Substitutions in a minibinder against a chitin-binding domain

The binder covers a patch of strands and loops on a chitin-binding type-2 domain-containing protein, a surface of exposed tryptophans, prolines and lysines. Every structure and binding effect described here is computed, and none is measured.

Target sequence: MRSFNLFAVLSYSVLAVAFTCPKEDIMRTKCMGPKDCLYPNPDNCETFIHCEVNADGVSGRPTVKKCPADLLWNDEKKWCDWPRYSTCPPCSAE

Starting binder, 86 residues: SNNISAEVKLSEDGSLLQILIADNGKDYWIAFRKKNGKVTFEQDKDAGLSQKQIKEMKKIYKKIKKTDSEKEKKKLYKEILKVIKQ

Co-folded model of the target and the binder:
């Protein structure tokens, strides 16, 4: 039985982002600026989370985005940055 | 028409230019690097940019590296945005 890969892929897609987009940020900014609604992904510092505003205008859908090569998320600056300047915490062991 | 805004960060040594683009609430980044005399281009998703557009933006990035004027840099960032919208 070699179908386990299909289930793993579906599980990843459905449960990969547990982040809840903060409504206050969405209502204040409407995520219209390029640094609006960006957050760390604690599971992978080579990525970050961008929230897209839903049709209701007050909730958001989180999307994982990759940093440019060799860079890690810097949440203080809201940019991907060199690793020695990154503020992204390491992914938790376990 | 389209509303595009951007935030730009140039690294201290000018070897990395990152541009975060907001295009009607659709956000993406592009990046230019200079390493060993070569300029490369990256993006987080396909923005539909042609090779000609990328070459024009690389020329603009090289101009950004040559100037210390913040007013001139701001004009050059706007030129990059114009190339994206062509």
């Amino acid at each position: 039985m070699r179908s386990f890969n299909l289930f793993a892929v579906l599980s990843y897609s459905v449960l990969a982002v547990a982040f809840t987009c903060p409504k206050e940020d969405i209502m204040r900014t409407k995520c219209m600026g390029p640094k609006d609604c960006l957050y760390p992904n604690p599971d992978n510092c080579e990525t970050f989370i961008h929230c897209e505003v839903n049709a209701d205008g007050v909730s958001g859908r989180p999307t994982v985005k990759k940093c440019p090569a060799d860079l890690l998320w810097n949440d203080e600056k809201k940019w991907c940055d060199w690793p020695r300047y990154s503020t992204c915490p390491p992914c938790s062991a376990e | 028409s389209n509303n595009i805004s951007a935030e730009v960060k140039l690294s201290e040594d000018g070897s990395l230019l990152q541009i975060l683009i907001a295009d009607n609430g659709k956000d993406y980044w592009i990046a230019f690097r200079k390493k060993n005399g070569k300029v490369t281009f990256e993006q987080d998703k396909d923005a539909g940019l042609s090779q000609k557009q990328i070459k024009e933006m690389k020329k603009i990035y090289k101009k950004i590296k040559k100037t210390d004027s913040e007013k001139e840099k701001k004009k050059l960032y706007k030129e990059i945005l114009k190339v994206i919208k062509q």

The binder meets this patch mainly with four strands. Each mutant is built from the current lead, initially the starting binder, and compared with it. Residues belong to the binder unless marked as the target's.

Q: What does K9T/E42G do to the starting binder?

A: Predicted affinity falls sharply, and the mutant cannot be placed reliably. K9 lies against target W79 and forms a salt bridge with target D81, while E42 rests on target P68 and hydrogen-bonds to the backbone of target A69. Both replacements are shorter and uncharged, so either could be responsible.

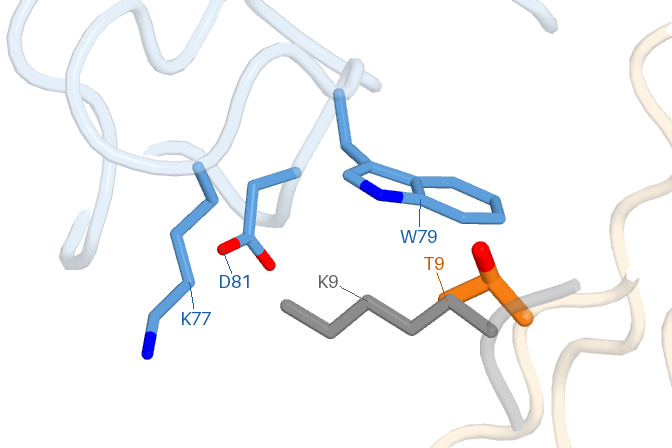
K9T laid onto the earlier pose near target K77, W79 and D81, with the old side chain gray, the new one orange and target residues blue. Here and below, any dashes link polar atoms that lie close in one sampled model; the description keeps to bonds found in a majority of the models.

Q: How does A6L/V8I, in the first strand, compare?

A: Predicted affinity holds about steady, and the current lead stays. Before and after, position 6 only grazes target P34 and position 8 target W79, so the added bulk probably finds little to grip.

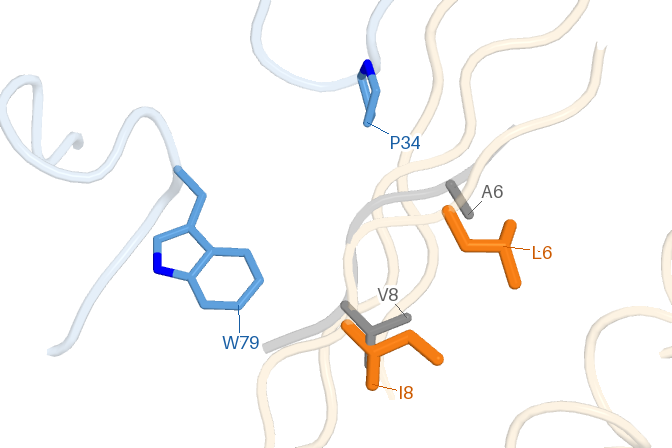
A6L/V8I with target P34 and W79.

Q: What follows from V8F/K9R?

A: Predicted affinity rises, making this mutant the current lead. R9 keeps the lysine's contacts with target W79 and D81, though it sits near the like charge of target K77. F8 still only brushes the tryptophan. The contacts do not explain the gain, and neither substitution can be credited alone.

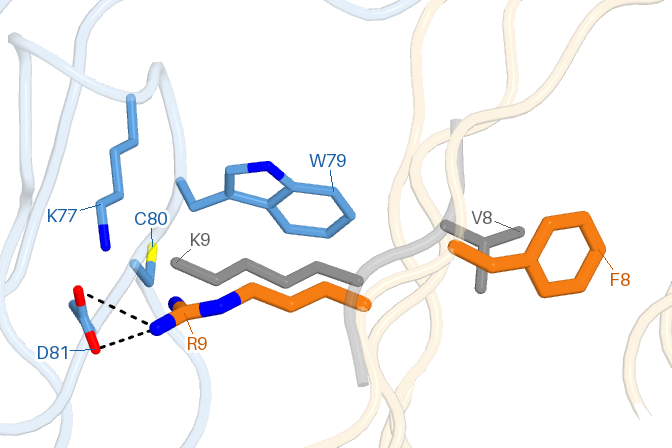
V8F/K9R with target K77, W79, C80 and D81.

Q: What is the effect of E42T, in the fourth strand?

A: There is a large fall in predicted affinity, with no dependable pose. Threonine is probably too short to lie across target P68 and reach the backbone of target A69 as glutamate does.

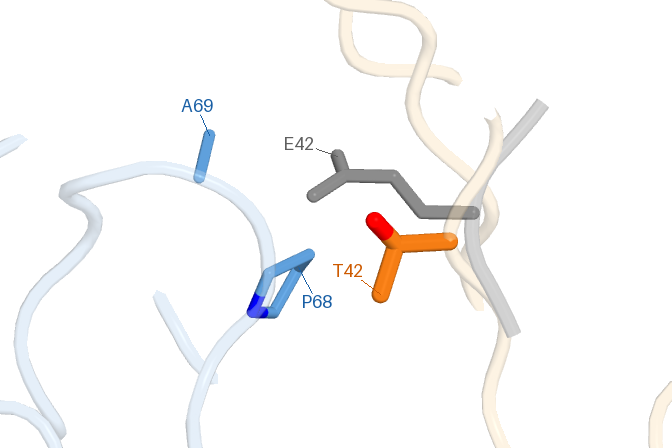
E42T with target P68 and A69.

Q: How does the loop substitution D44N fare?

A: Predicted affinity falls steeply, and the binder's placement becomes uncertain. D44 forms a salt bridge with target K65. Asparagine has nearly the same shape but is neutral, which suggests that the charge matters.

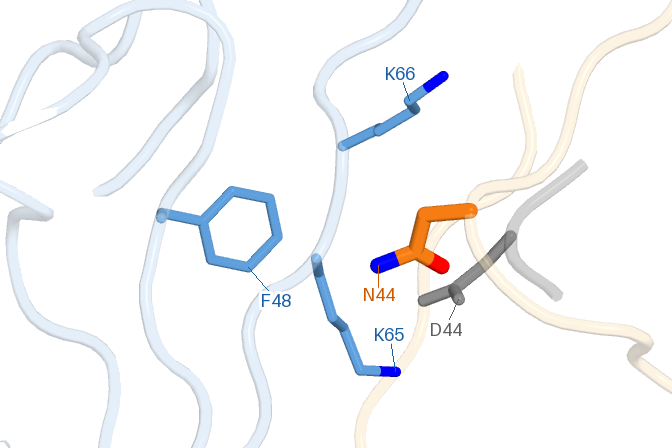
D44N laid onto the earlier pose near target F48, K65 and K66.

Q: What happens with D27G, in the third strand?

A: Predicted affinity rises, and the mutant becomes the current lead. Glycine gives up the aspartate's packing against target H50 but keeps the backbone hydrogen bond to target K65. Perhaps holding a carboxylate here costs more than it returns, since burying a charge strips away its water.

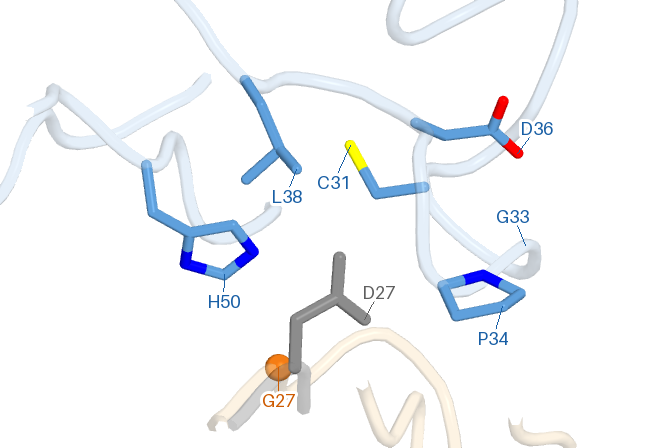
D27G with target C31, P34, L38 and H50.

Q: What does E42R do?

A: It brings a steep fall in predicted affinity. Arginine makes no lasting target contact, and A31 also loses its hold on target P68. Length alone seems insufficient: arginine cannot accept a backbone hydrogen bond as glutamate can.

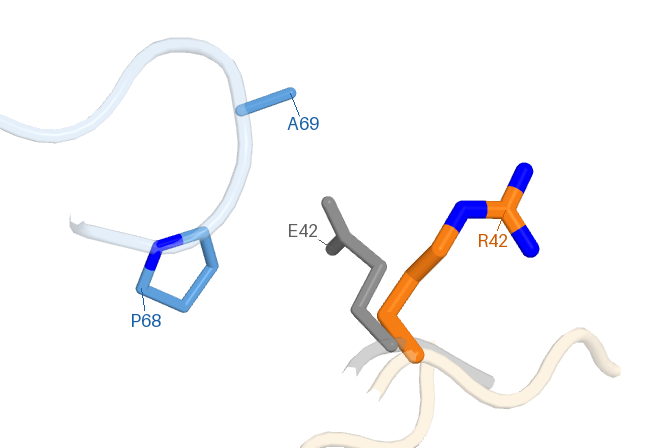
E42R with target P68 and A69.

Q: How does Q18K/R33Q compare?

A: Predicted affinity falls a long way, leaving no trustworthy pose. Q18 lies on target W79 and hydrogen-bonds to the backbone of target C80, while R33 bonds to that of target A69. Altered reach or bonding pattern at either position could account for the loss.

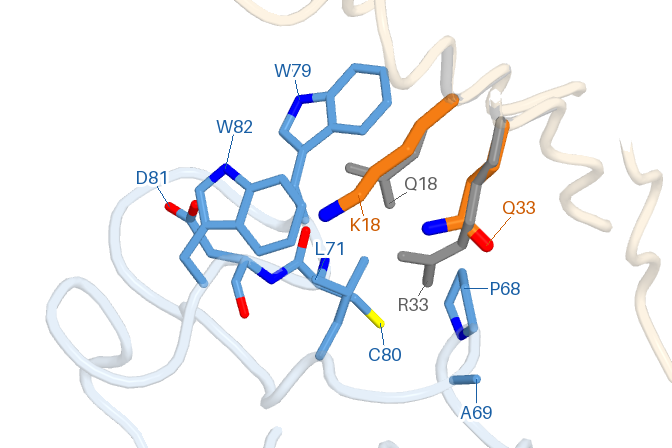
Q18K/R33Q laid onto the earlier pose near target A69, W79 and C80.

Q: What comes of Q18E/D44A?

A: Predicted affinity falls heavily, and no convincing pose emerges. Glutamate lacks the donor group that Q18 may offer the backbone of target C80, and alanine cannot pair with target K65. Given D44N, the lost salt bridge could suffice, so the effect of Q18E remains unknown.

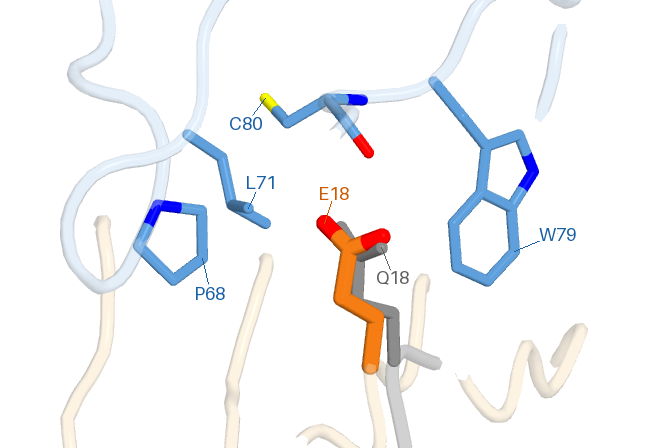
Q18E with target P68, L71, W79 and C80.

Q: What is the result of G27E/E42L?

A: The fall in predicted affinity is large, and the binding position is unresolved. Position 27, which bonds to target K65 through its backbone, regains an acid. Leucine at 42 cannot hydrogen-bond to target A69 with its side chain. Either may hurt, though single substitutions at 42 already cause losses this large.

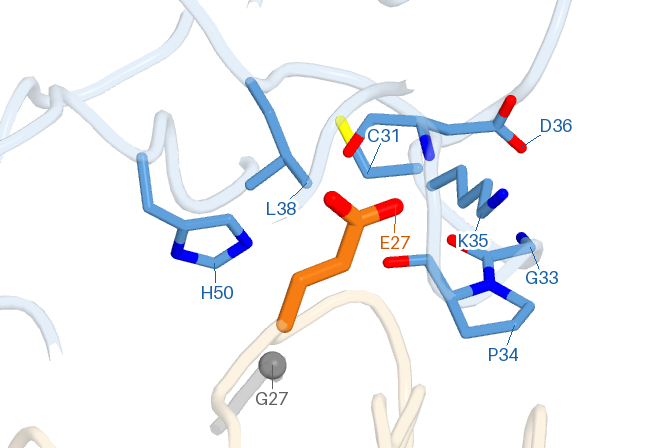
G27E laid onto the earlier pose near target P34, L38 and H50.

Q: How does D44Q fare?

A: Predicted affinity falls sharply. Glutamine touches target K65 but forms no salt bridge. The G27 hydrogen bond to that lysine also disappears, as does packing of W29 on target K66 and N3 on target M32. The charge pair plausibly steadies the surrounding interface.

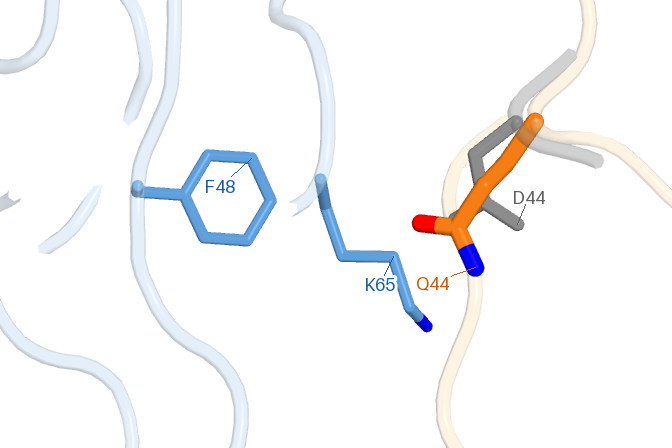
D44Q with target F48 and K65.

Q: What does R9K/L49M change?

A: Predicted affinity rises, so this mutant takes over as the current lead. The restored lysine meets target W79 and D81 just as arginine does, and loop position 49 has no persistent target contact before or after. D44 now also packs against target K65, although K45 approaches that like charge. These shifts give no clear cause, and the substitutions cannot be separated.

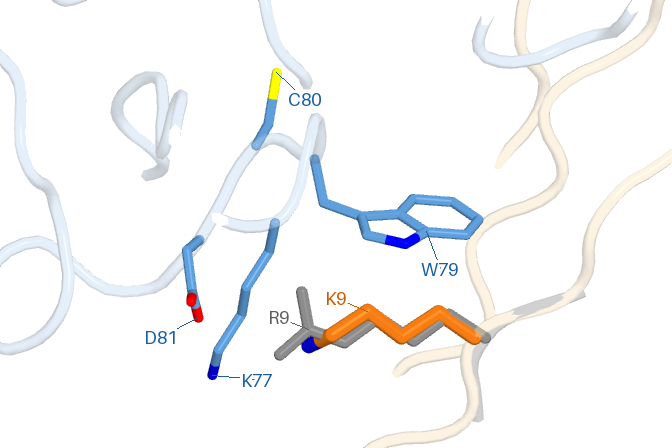
R9K with target K77, W79, C80 and D81.

Q: What happens with A6I/L20M?

A: Predicted affinity falls. I6 still only skims target P34. L20 spans target P34 and W79, whereas methionine keeps just the proline, which A22 stops touching. New contacts, including a salt bridge from E7 to target K35, do not compensate. Branched leucine may fit better, but M20 is not tested alone.

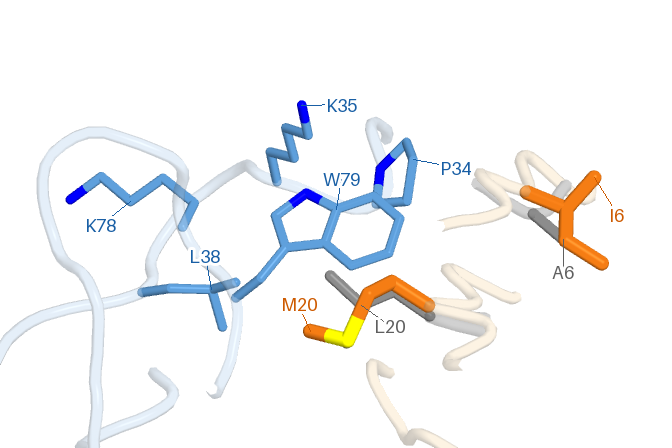
A6I/L20M with target P34, K35, L38 and W79.

Q: What is the effect of L16G, in the second strand?

A: A fall in predicted affinity follows. Leucine nestles against target L71 and W82, and glycine leaves both uncovered. R33 gains a salt bridge with target D70, but this apparently cannot replace the hydrophobic packing.

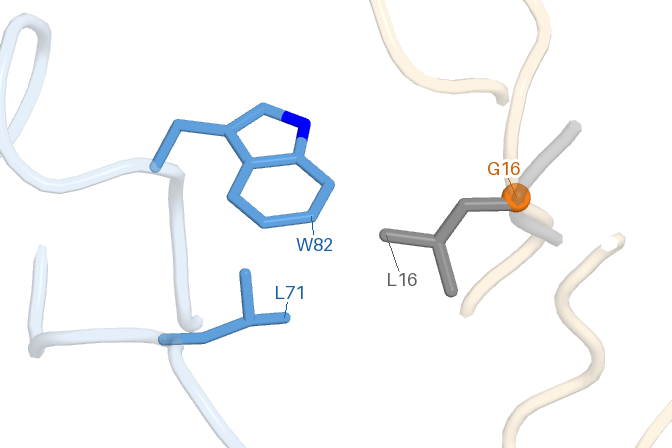
L16G with target L71 and W82.

Q: How does L16F/R33G compare?

A: Predicted affinity falls. Phenylalanine keeps target L71 but trades target W82 for target P68, while G33 loses the hydrogen bond to target A69. Both replacements of L16 abandon the tryptophan, suggesting that this contact matters, though R33G may contribute here.

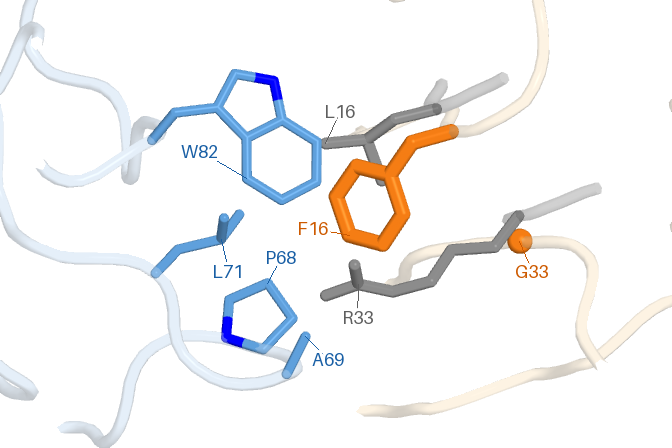
L16F/R33G with target P68, A69, L71 and W82.

Q: What does S5Y/E7L do?

A: The mutant's predicted affinity falls. Tyrosine, like serine, is only in glancing contact with target M32 and P34. L7 keeps the packing on target P34, K35 and W79, but has no negative charge to complement the lysine. Q18 also slips off target W79, and L20 off target P34. Either substitution may disturb the fit.

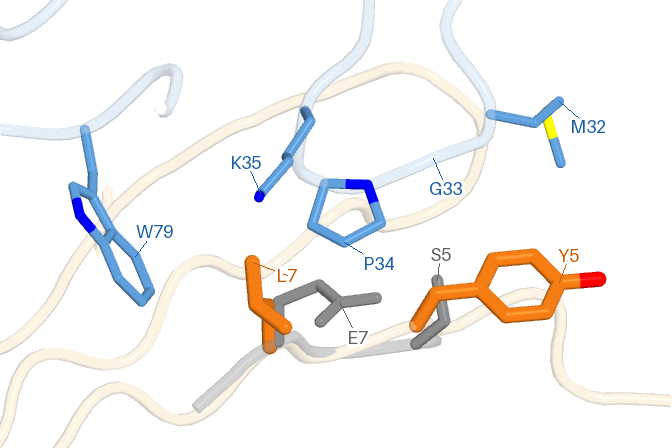
S5Y/E7L with target M32, P34, K35 and W79.

The best design overall is the R9K/L49M mutant, which differs from the start by V8F/D27G/L49M. Its predicted affinity is far higher than the starting binder's, and its interface is modelled with confidence.

Final sequence: SNNISAEFKLSEDGSLLQILIADNGKGYWIAFRKKNGKVTFEQDKDAGMSQKQIKEMKKIYKKIKKTDSEKEKKKLYKEILKVIKQ

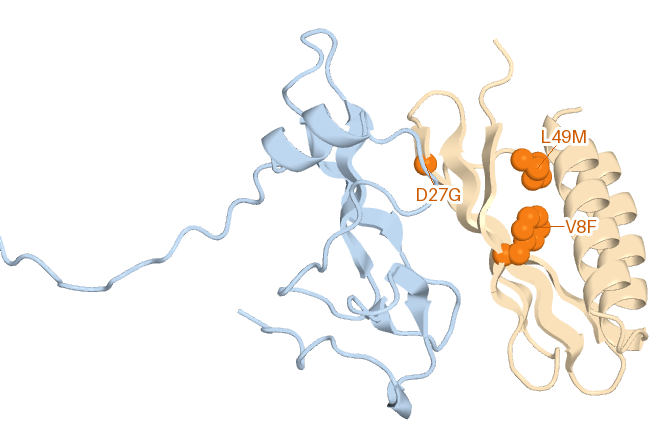
The final complex, with the target pale blue, the binder pale orange and side chains that differ from the start as orange spheres.

The predictions most clearly favor glutamate at 42, reaching over target P68 to the backbone of target A69, and aspartate at 44, paired with target K65. They also favor leucine at 16 against target L71 and W82, and glycine over aspartate at 27.

With weaker evidence from paired substitutions, they favor keeping E7 and L20 over target P34 and W79, the backbone bonds made by Q18 and R33, and a long positive side chain at 9 beside target D81. W29 lies against target F48 and P68 and bonds to the backbone of target K66, but is never varied.

On these predictions, avoid neutralizing position 44, shortening or reversing the charge at 42, stripping the side chain from 16, or counting on extra hydrophobic bulk along the first strand to add contacts.